A glutamate projects from the helix at the heart of this site, a negative charge with an isoleucine, a tyrosine and a phenylalanine for neighbours and a strand running close by. The target is the iron donor protein CyaY from Tubulinosematidae, possibly a single domain of it, and the binder is a nanobody. Nothing here has been measured: the structures and all effects on binding come from computation.

Target sequence: MEKCNFNDSIKETLIKLYEKLFKSPFTSDIDLNNNVLTWKVANIGDYVFNKQSPTKQLWISSPISGPIKFDFVDCKFYNKKSDLFFKKYIRNELSSIKLRHNEK

Starting nanobody: QVQLQESGGGLVQAGGSLRLSCAASGRTDILLATGWFRQAPGKEREFVAAITRSGVLTKYVDSVKGRFTISRDNSKNTVYLEMNSLKPEDTAVYYCGADTRLSLSSFRPETVDYWGQGTQVTVSS

Residues are numbered sequentially along each chain, without an antibody numbering scheme. The glutamate is target E19, and in the starting model it accepts hydrogen bonds from T52 and S54 of the nanobody's CDR2 loop, while V56 and L57 rest against it. CDR3, from R101 to L104, reaches both the helix and the strand, and CDR1 meets target K11. Both chains happen to have a D29 and an L32, so these always carry their owner's name. Each round edits the best design so far, called the incumbent, and is judged against it.

Round 1 tries L102Y in CDR3, which is predicted to weaken binding greatly. The original leucine nestles among target I15, Y18 and L32, and its backbone hydrogen-bonds to the backbone of target L32, so it ties the loop to helix and strand at once. With tyrosine, the calculation cannot place the nanobody reliably, and there are no trustworthy new contacts to read. A reasonable inference is that a long, rigid ring does not fit the space that a branched aliphatic side chain fills.

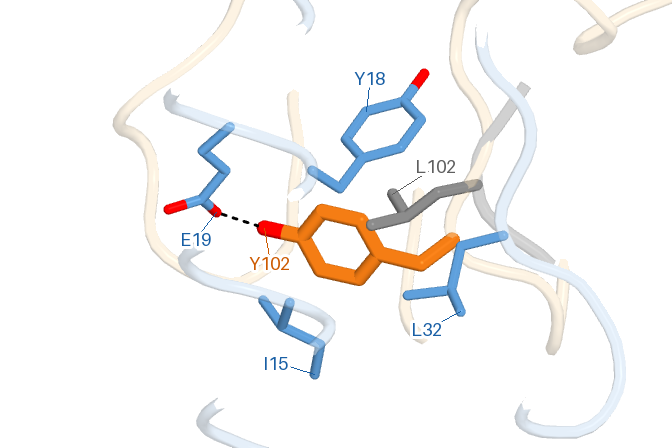
L102Y near target I15, Y18, E19 and L32, with the old side chain in gray, the new one in orange and the target's residues in blue. Dashes in these pictures mark polar contacts in a single prediction; a bond that most other predictions lack is treated as absent in the text.

Round 2 makes D29E in the nanobody's CDR1, and predicted binding is essentially unchanged. The aspartate hydrogen-bonds to target K11 through its backbone, and the glutamate does the same. The edit keeps the charge and only lengthens the side chain, which probably matters little when the main chain makes the contact. The incumbent keeps its aspartate.

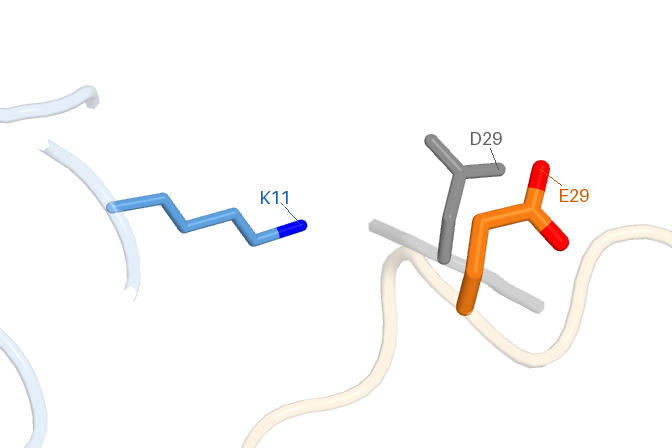
The nanobody's D29E edit beside target K11.

In round 3, L102F is strongly disfavored by the calculation. As with tyrosine, the leucine's contacts with target I15, Y18 and L32 give way to an uncertain binding arrangement. Phenylalanine is tyrosine without the hydroxyl, so the polar group is unlikely to be the whole problem. The ring itself seems to be at fault, a reminder that hydrophobic side chains are not interchangeable.

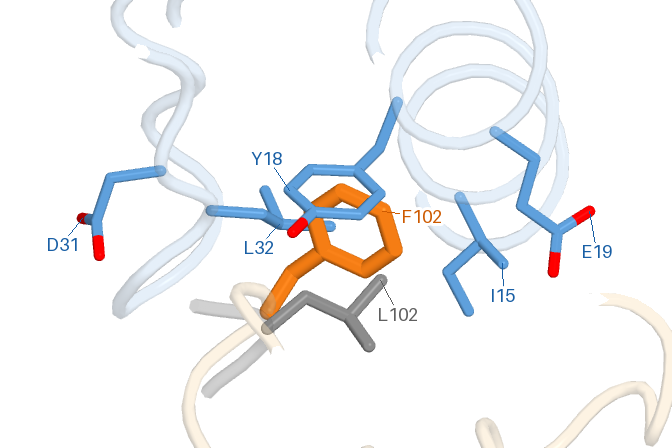
L102F, laid onto the earlier design's pose, with target I15, Y18, E19, D31 and L32.

Round 4 turns to CDR2 with V56G, and the edit is predicted to strengthen binding. Valine leans on target E19, whereas glycine only grazes E19 and K23. Losing contact can help if the contact is a poor one, and a bulky side chain may crowd a glutamate that other residues already engage. Glycine also allows backbone angles that valine resists, which could let the loop settle more comfortably. The contacts do not decide between these explanations. V56G joins the incumbent.

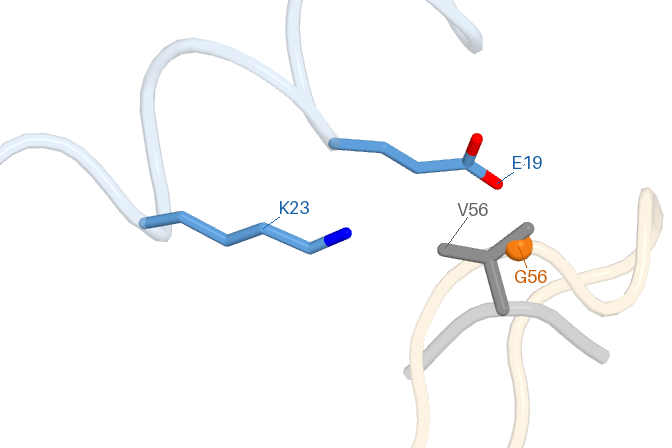
V56G with target E19 and K23.

Round 5 applies L102F to this new incumbent, and it is again predicted to weaken binding severely. The leucine's fit against target I15, Y18 and L32 and its backbone bond to the strand are replaced by a complex that cannot be modelled with confidence. The change in CDR2 has apparently made no room for a ring in CDR3, and L102 stays.

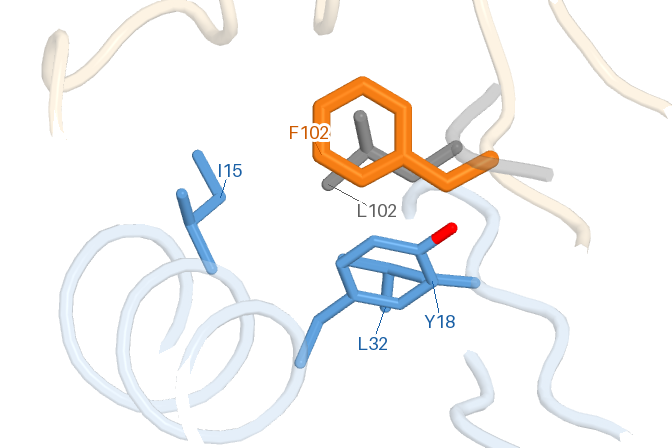
L102F with target I15, Y18 and L32.

Round 6 tests T52G in CDR2, which the calculation disfavors by a wide margin. In the incumbent, threonine both hydrogen-bonds to target E19 and lies snugly against it, while glycine keeps no consistent contact with the target. The effects reach CDR3, where L102 loses touch with target I15 and L104 with target F22. This suggests that the threonine side chain helps seat the whole nanobody. Since glycine removes its hydroxyl and its bulk together, this round cannot apportion the loss between them.

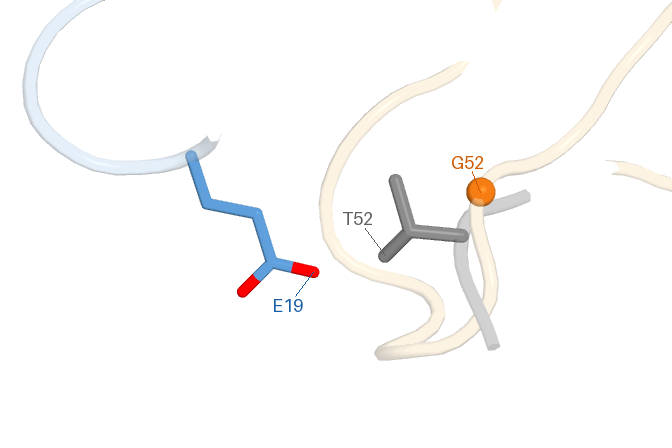
T52G next to target E19.

R101Q, the CDR3 edit of round 7, is predicted to weaken binding. Arginine lies against target N33 on the strand. Glutamine keeps that contact and adds a hydrogen bond to the same residue, so the contacts alone do not explain the result. One possibility is that the positive charge is useful near the acidic target D31, and that a neutral amide cannot replace it. R101 is retained.

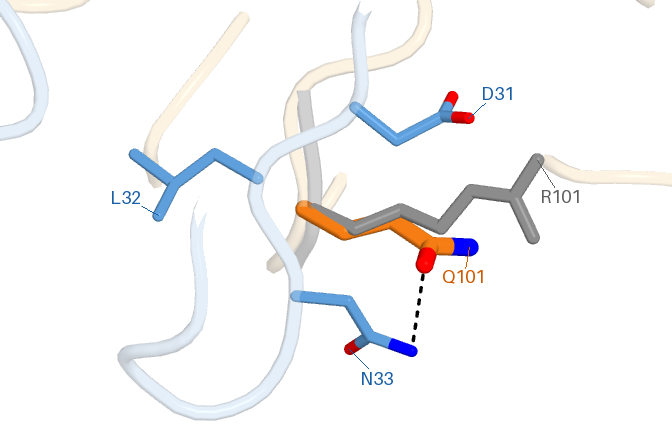
R101Q with target D31, L32 and N33.

Round 8 introduces G56I, and the calculation disfavors it. Where glycine merely brushes target E19 and K23, isoleucine presses against E19, much as the starting valine does. Both of these side chains branch at the beta carbon, and both fare worse than glycine. Their agreement supports the inference that bulk here burdens either the loop or its approach to the glutamate.

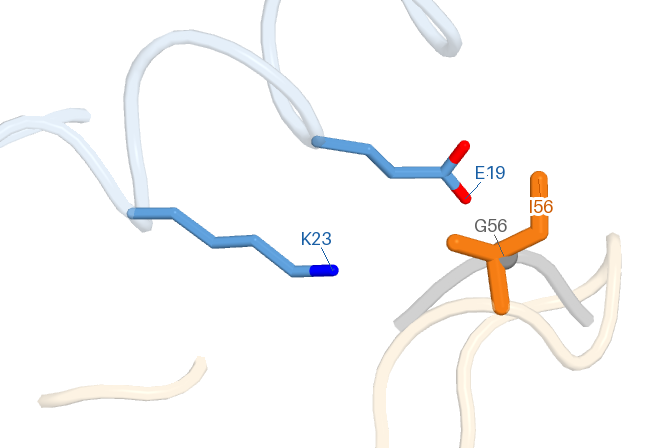
G56I with target E19 and K23.

In round 9 the edit is S54K, also in CDR2, and it is predicted to weaken binding. Serine donates a hydrogen bond to target E19. Lysine gives up that bond, stretches along target E12 and I15, and forms a salt bridge with E12, while the backbone of the nanobody's G56 picks up a hydrogen bond to E19. The exchange looks generous, but an exposed salt bridge often gains little, because both charges are already well solvated and a flexible lysine must be held still. The short hydroxyl link to E19 appears to be worth more.

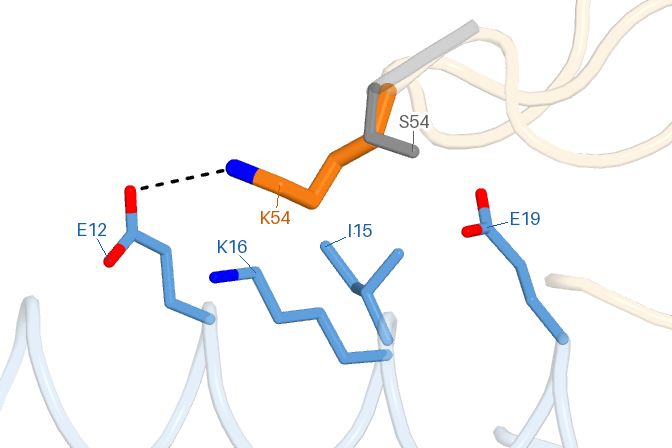
S54K with target E12, I15, K16 and E19.

Round 10 brings G55P, a CDR2 edit that is heavily disfavored by the calculation. The glycine makes only glancing contact with target E19, yet with proline the nanobody has no dependable position on the target. So small a contact hardly accounts for so large an effect, and the likelier cause is the loop's shape. Glycine is the most permissive residue in a turn, while proline restricts the backbone and removes its amide hydrogen. Such a change could displace the neighbours that hold E19.

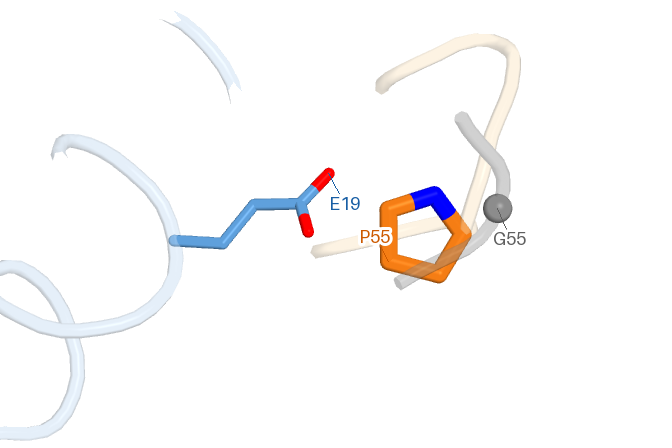
G55P beside target E19.

Round 11 tries S54T, which is predicted to strengthen binding. Threonine preserves the serine's hydrogen bond to target E19 and adds contact with target I15. Chemically it is serine with an extra methyl group, well suited to a spot where a carboxylate and a hydrophobic side chain sit one helical turn apart. Lysine also reaches I15, but at the cost of its bond to E19, so the benefit probably lies in doing both jobs together. The incumbent now carries V56G+S54T.

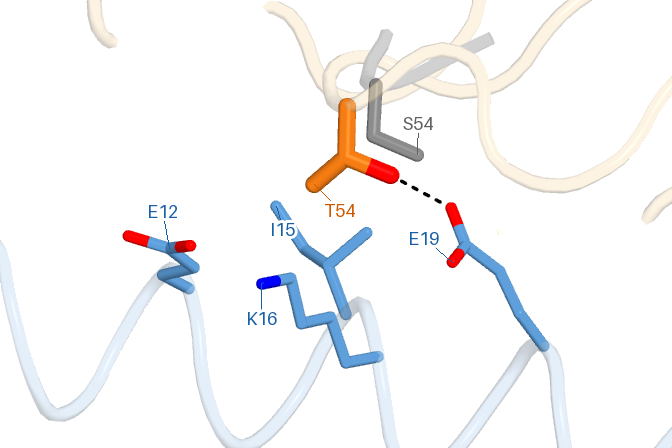
S54T with target E12, I15, K16 and E19.

G56N follows in round 12 and is disfavored by the calculation. Asparagine turns the glycine's faint contact with target E19 into a hydrogen bond, and the nanobody's T54 comes to rest against E19 as well. These gains do not account for the outcome. Taken with valine and isoleucine, the result suggests that a side chain of this size is costly at position 56 even when it is polar and finds a partner.

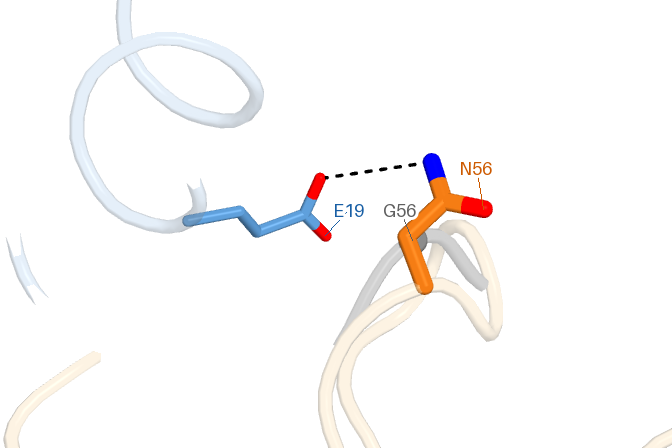
G56N next to target E19.

Round 13 makes L57Y in CDR2, and the calculation favors it. Leucine touches target Y18, E19, F22 and K23, whereas tyrosine concentrates on E19 and F22. Its broad ring plausibly suits the aromatic F22 and the carbon stem of E19. The rest of the interface shifts too: the nanobody's L32 and R53 settle against target K11, and T54 against target E12. In exchange, L102 loses contact with target I15, and L104 loses its backbone hydrogen bond to target Y18. The gain may therefore come from the overall reseating as much as from the ring. The incumbent becomes V56G+S54T+L57Y.

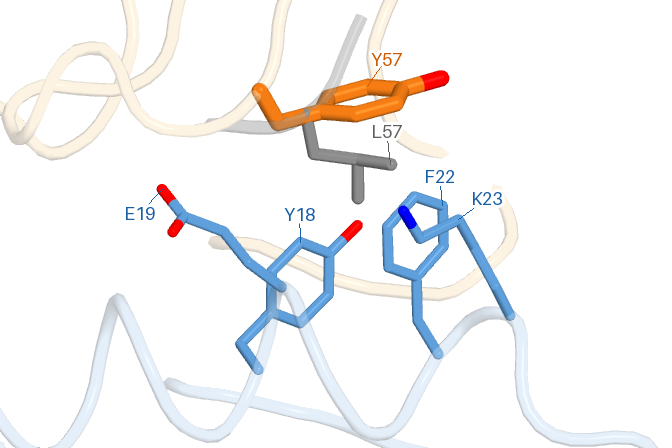
L57Y with target Y18, E19, F22 and K23.

Round 14 places S103Y in CDR3, an edit predicted to weaken binding. In the current incumbent, this serine has a backbone hydrogen bond to target Y18. Tyrosine instead lies along target D29, I30 and D31 and hydrogen-bonds to target D29. Elsewhere, G56 gains a backbone bond to target E19, Y57 meets target K23, and L102 regains target I15. However, R53 parts from target K11, T54 from target E12, and L104 from target I30. The large ring seems to win its place on the strand by moving the nanobody out of a better arrangement, so S103 stays.

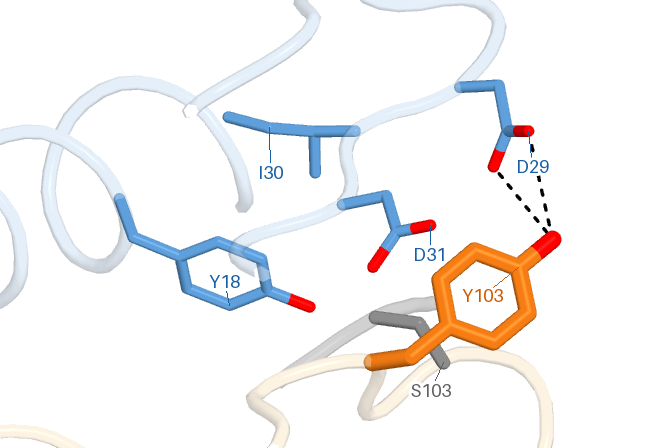
S103Y with target Y18, D29, I30 and D31.

With G56S in round 15, the calculation finds no appreciable difference. Serine forms a hydrogen bond to target E19, which glycine only skims, and T54 gains contact with target K16. Asparagine makes a bond to the same glutamate yet is disfavored, so smallness appears to matter more here than hydrogen bonding. Serine is tolerated without offering an advantage, and the incumbent keeps glycine.

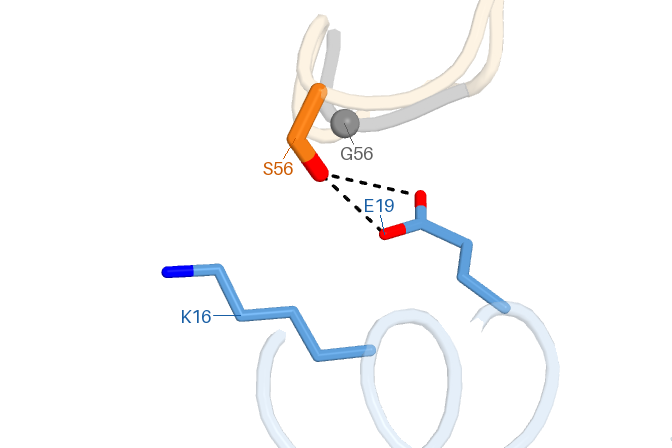
G56S with target K16 and E19.

Round 16 tests T52S, which is predicted to weaken binding sharply. Serine retains the hydrogen bond to target E19 but loses the threonine's close fit against that residue. The two side chains differ only by a methyl group, so this edit isolates what T52G could not: keeping the hydroxyl is not enough. The methyl probably fills space at the interface and holds the hydroxyl in a useful orientation, although the visible change in contacts is modest for so large an effect.

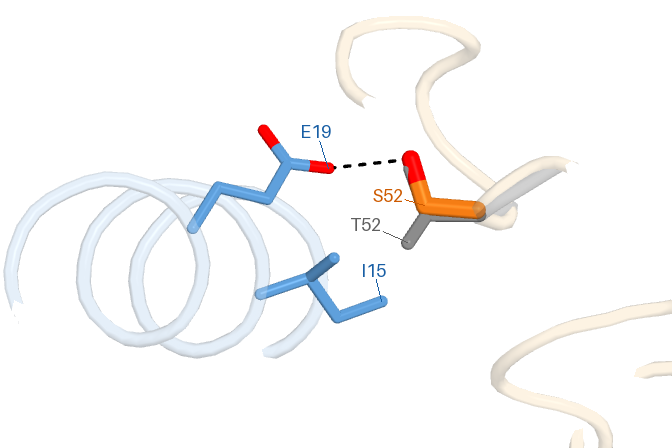
T52S with target I15 and E19.

In round 17, S103W is strongly disfavored by the calculation. Tryptophan keeps the serine's backbone hydrogen bond to target Y18 and makes no new steady contact, which leaves the penalty unexplained by the contacts. Since tyrosine is also disfavored here, the simplest inference is that large aromatic side chains are hard to accommodate where CDR3 meets the strand.

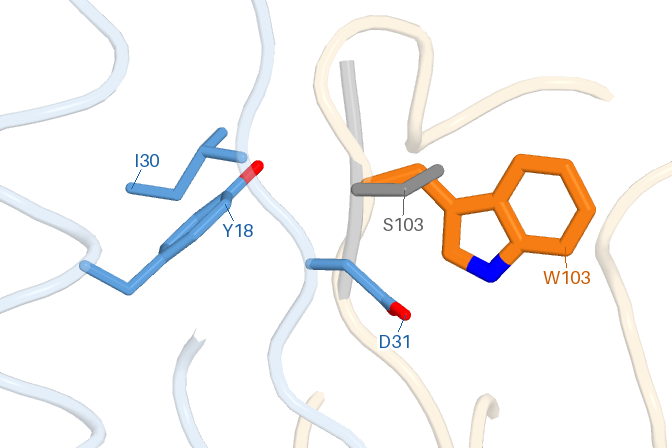
S103W with target Y18, I30 and D31.

The best design overall is V56G+S54T+L57Y, with all its edits in CDR2. It is predicted to bind far more strongly than the starting nanobody, and its interface is modelled with confidence.

Final nanobody: QVQLQESGGGLVQAGGSLRLSCAASGRTDILLATGWFRQAPGKEREFVAAITRTGGYTKYVDSVKGRFTISRDNSKNTVYLEMNSLKPEDTAVYYCGADTRLSLSSFRPETVDYWGQGTQVTVSS

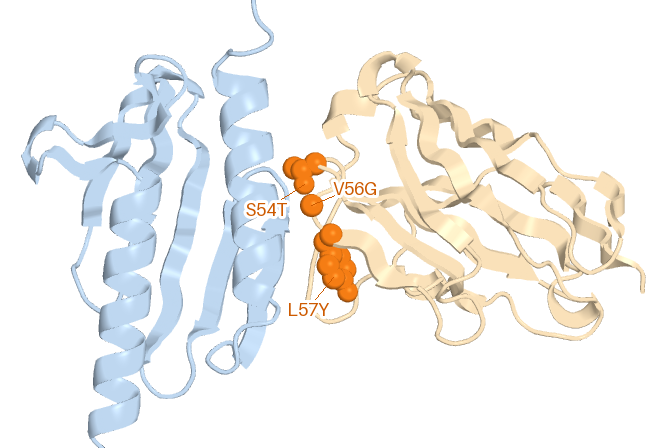
The final complex, with the target in pale blue, the nanobody in pale orange and the side chains that differ from the start as orange spheres.

On the target's helix, the predictions favor a binder that holds E19 with short side chains offering both a hydroxyl and a methyl group. Threonine serves at nanobody position 52, where it fits closely against E19, and at 54, where it also covers target E12 and I15. Around these, the predictions favor glycine at 55, glycine or serine at 56, and tyrosine at 57 against target E19 and F22. Further along the helix, target K11 meets the nanobody's L32 and R53 and the backbone of position 29, where aspartate and glutamate do about equally well.

Toward the strand, the predictions favor leucine at nanobody position 102, against target Y18 and L32 and with its backbone bonded to the latter. They favor a small serine at 103 and arginine at 101, which in the final model lies against target N33 and forms a salt bridge with target D31. The neighbouring L104, never edited, covers target D29 and I30. They argue against aromatic rings at 102 or 103, proline at 55, any trimming of T52, side chains larger than serine at 56, lysine at 54 and glutamine at 101. Across this site, the predictions favor side chains of the right size and shape over ones that merely add a hydrogen bond or a salt bridge.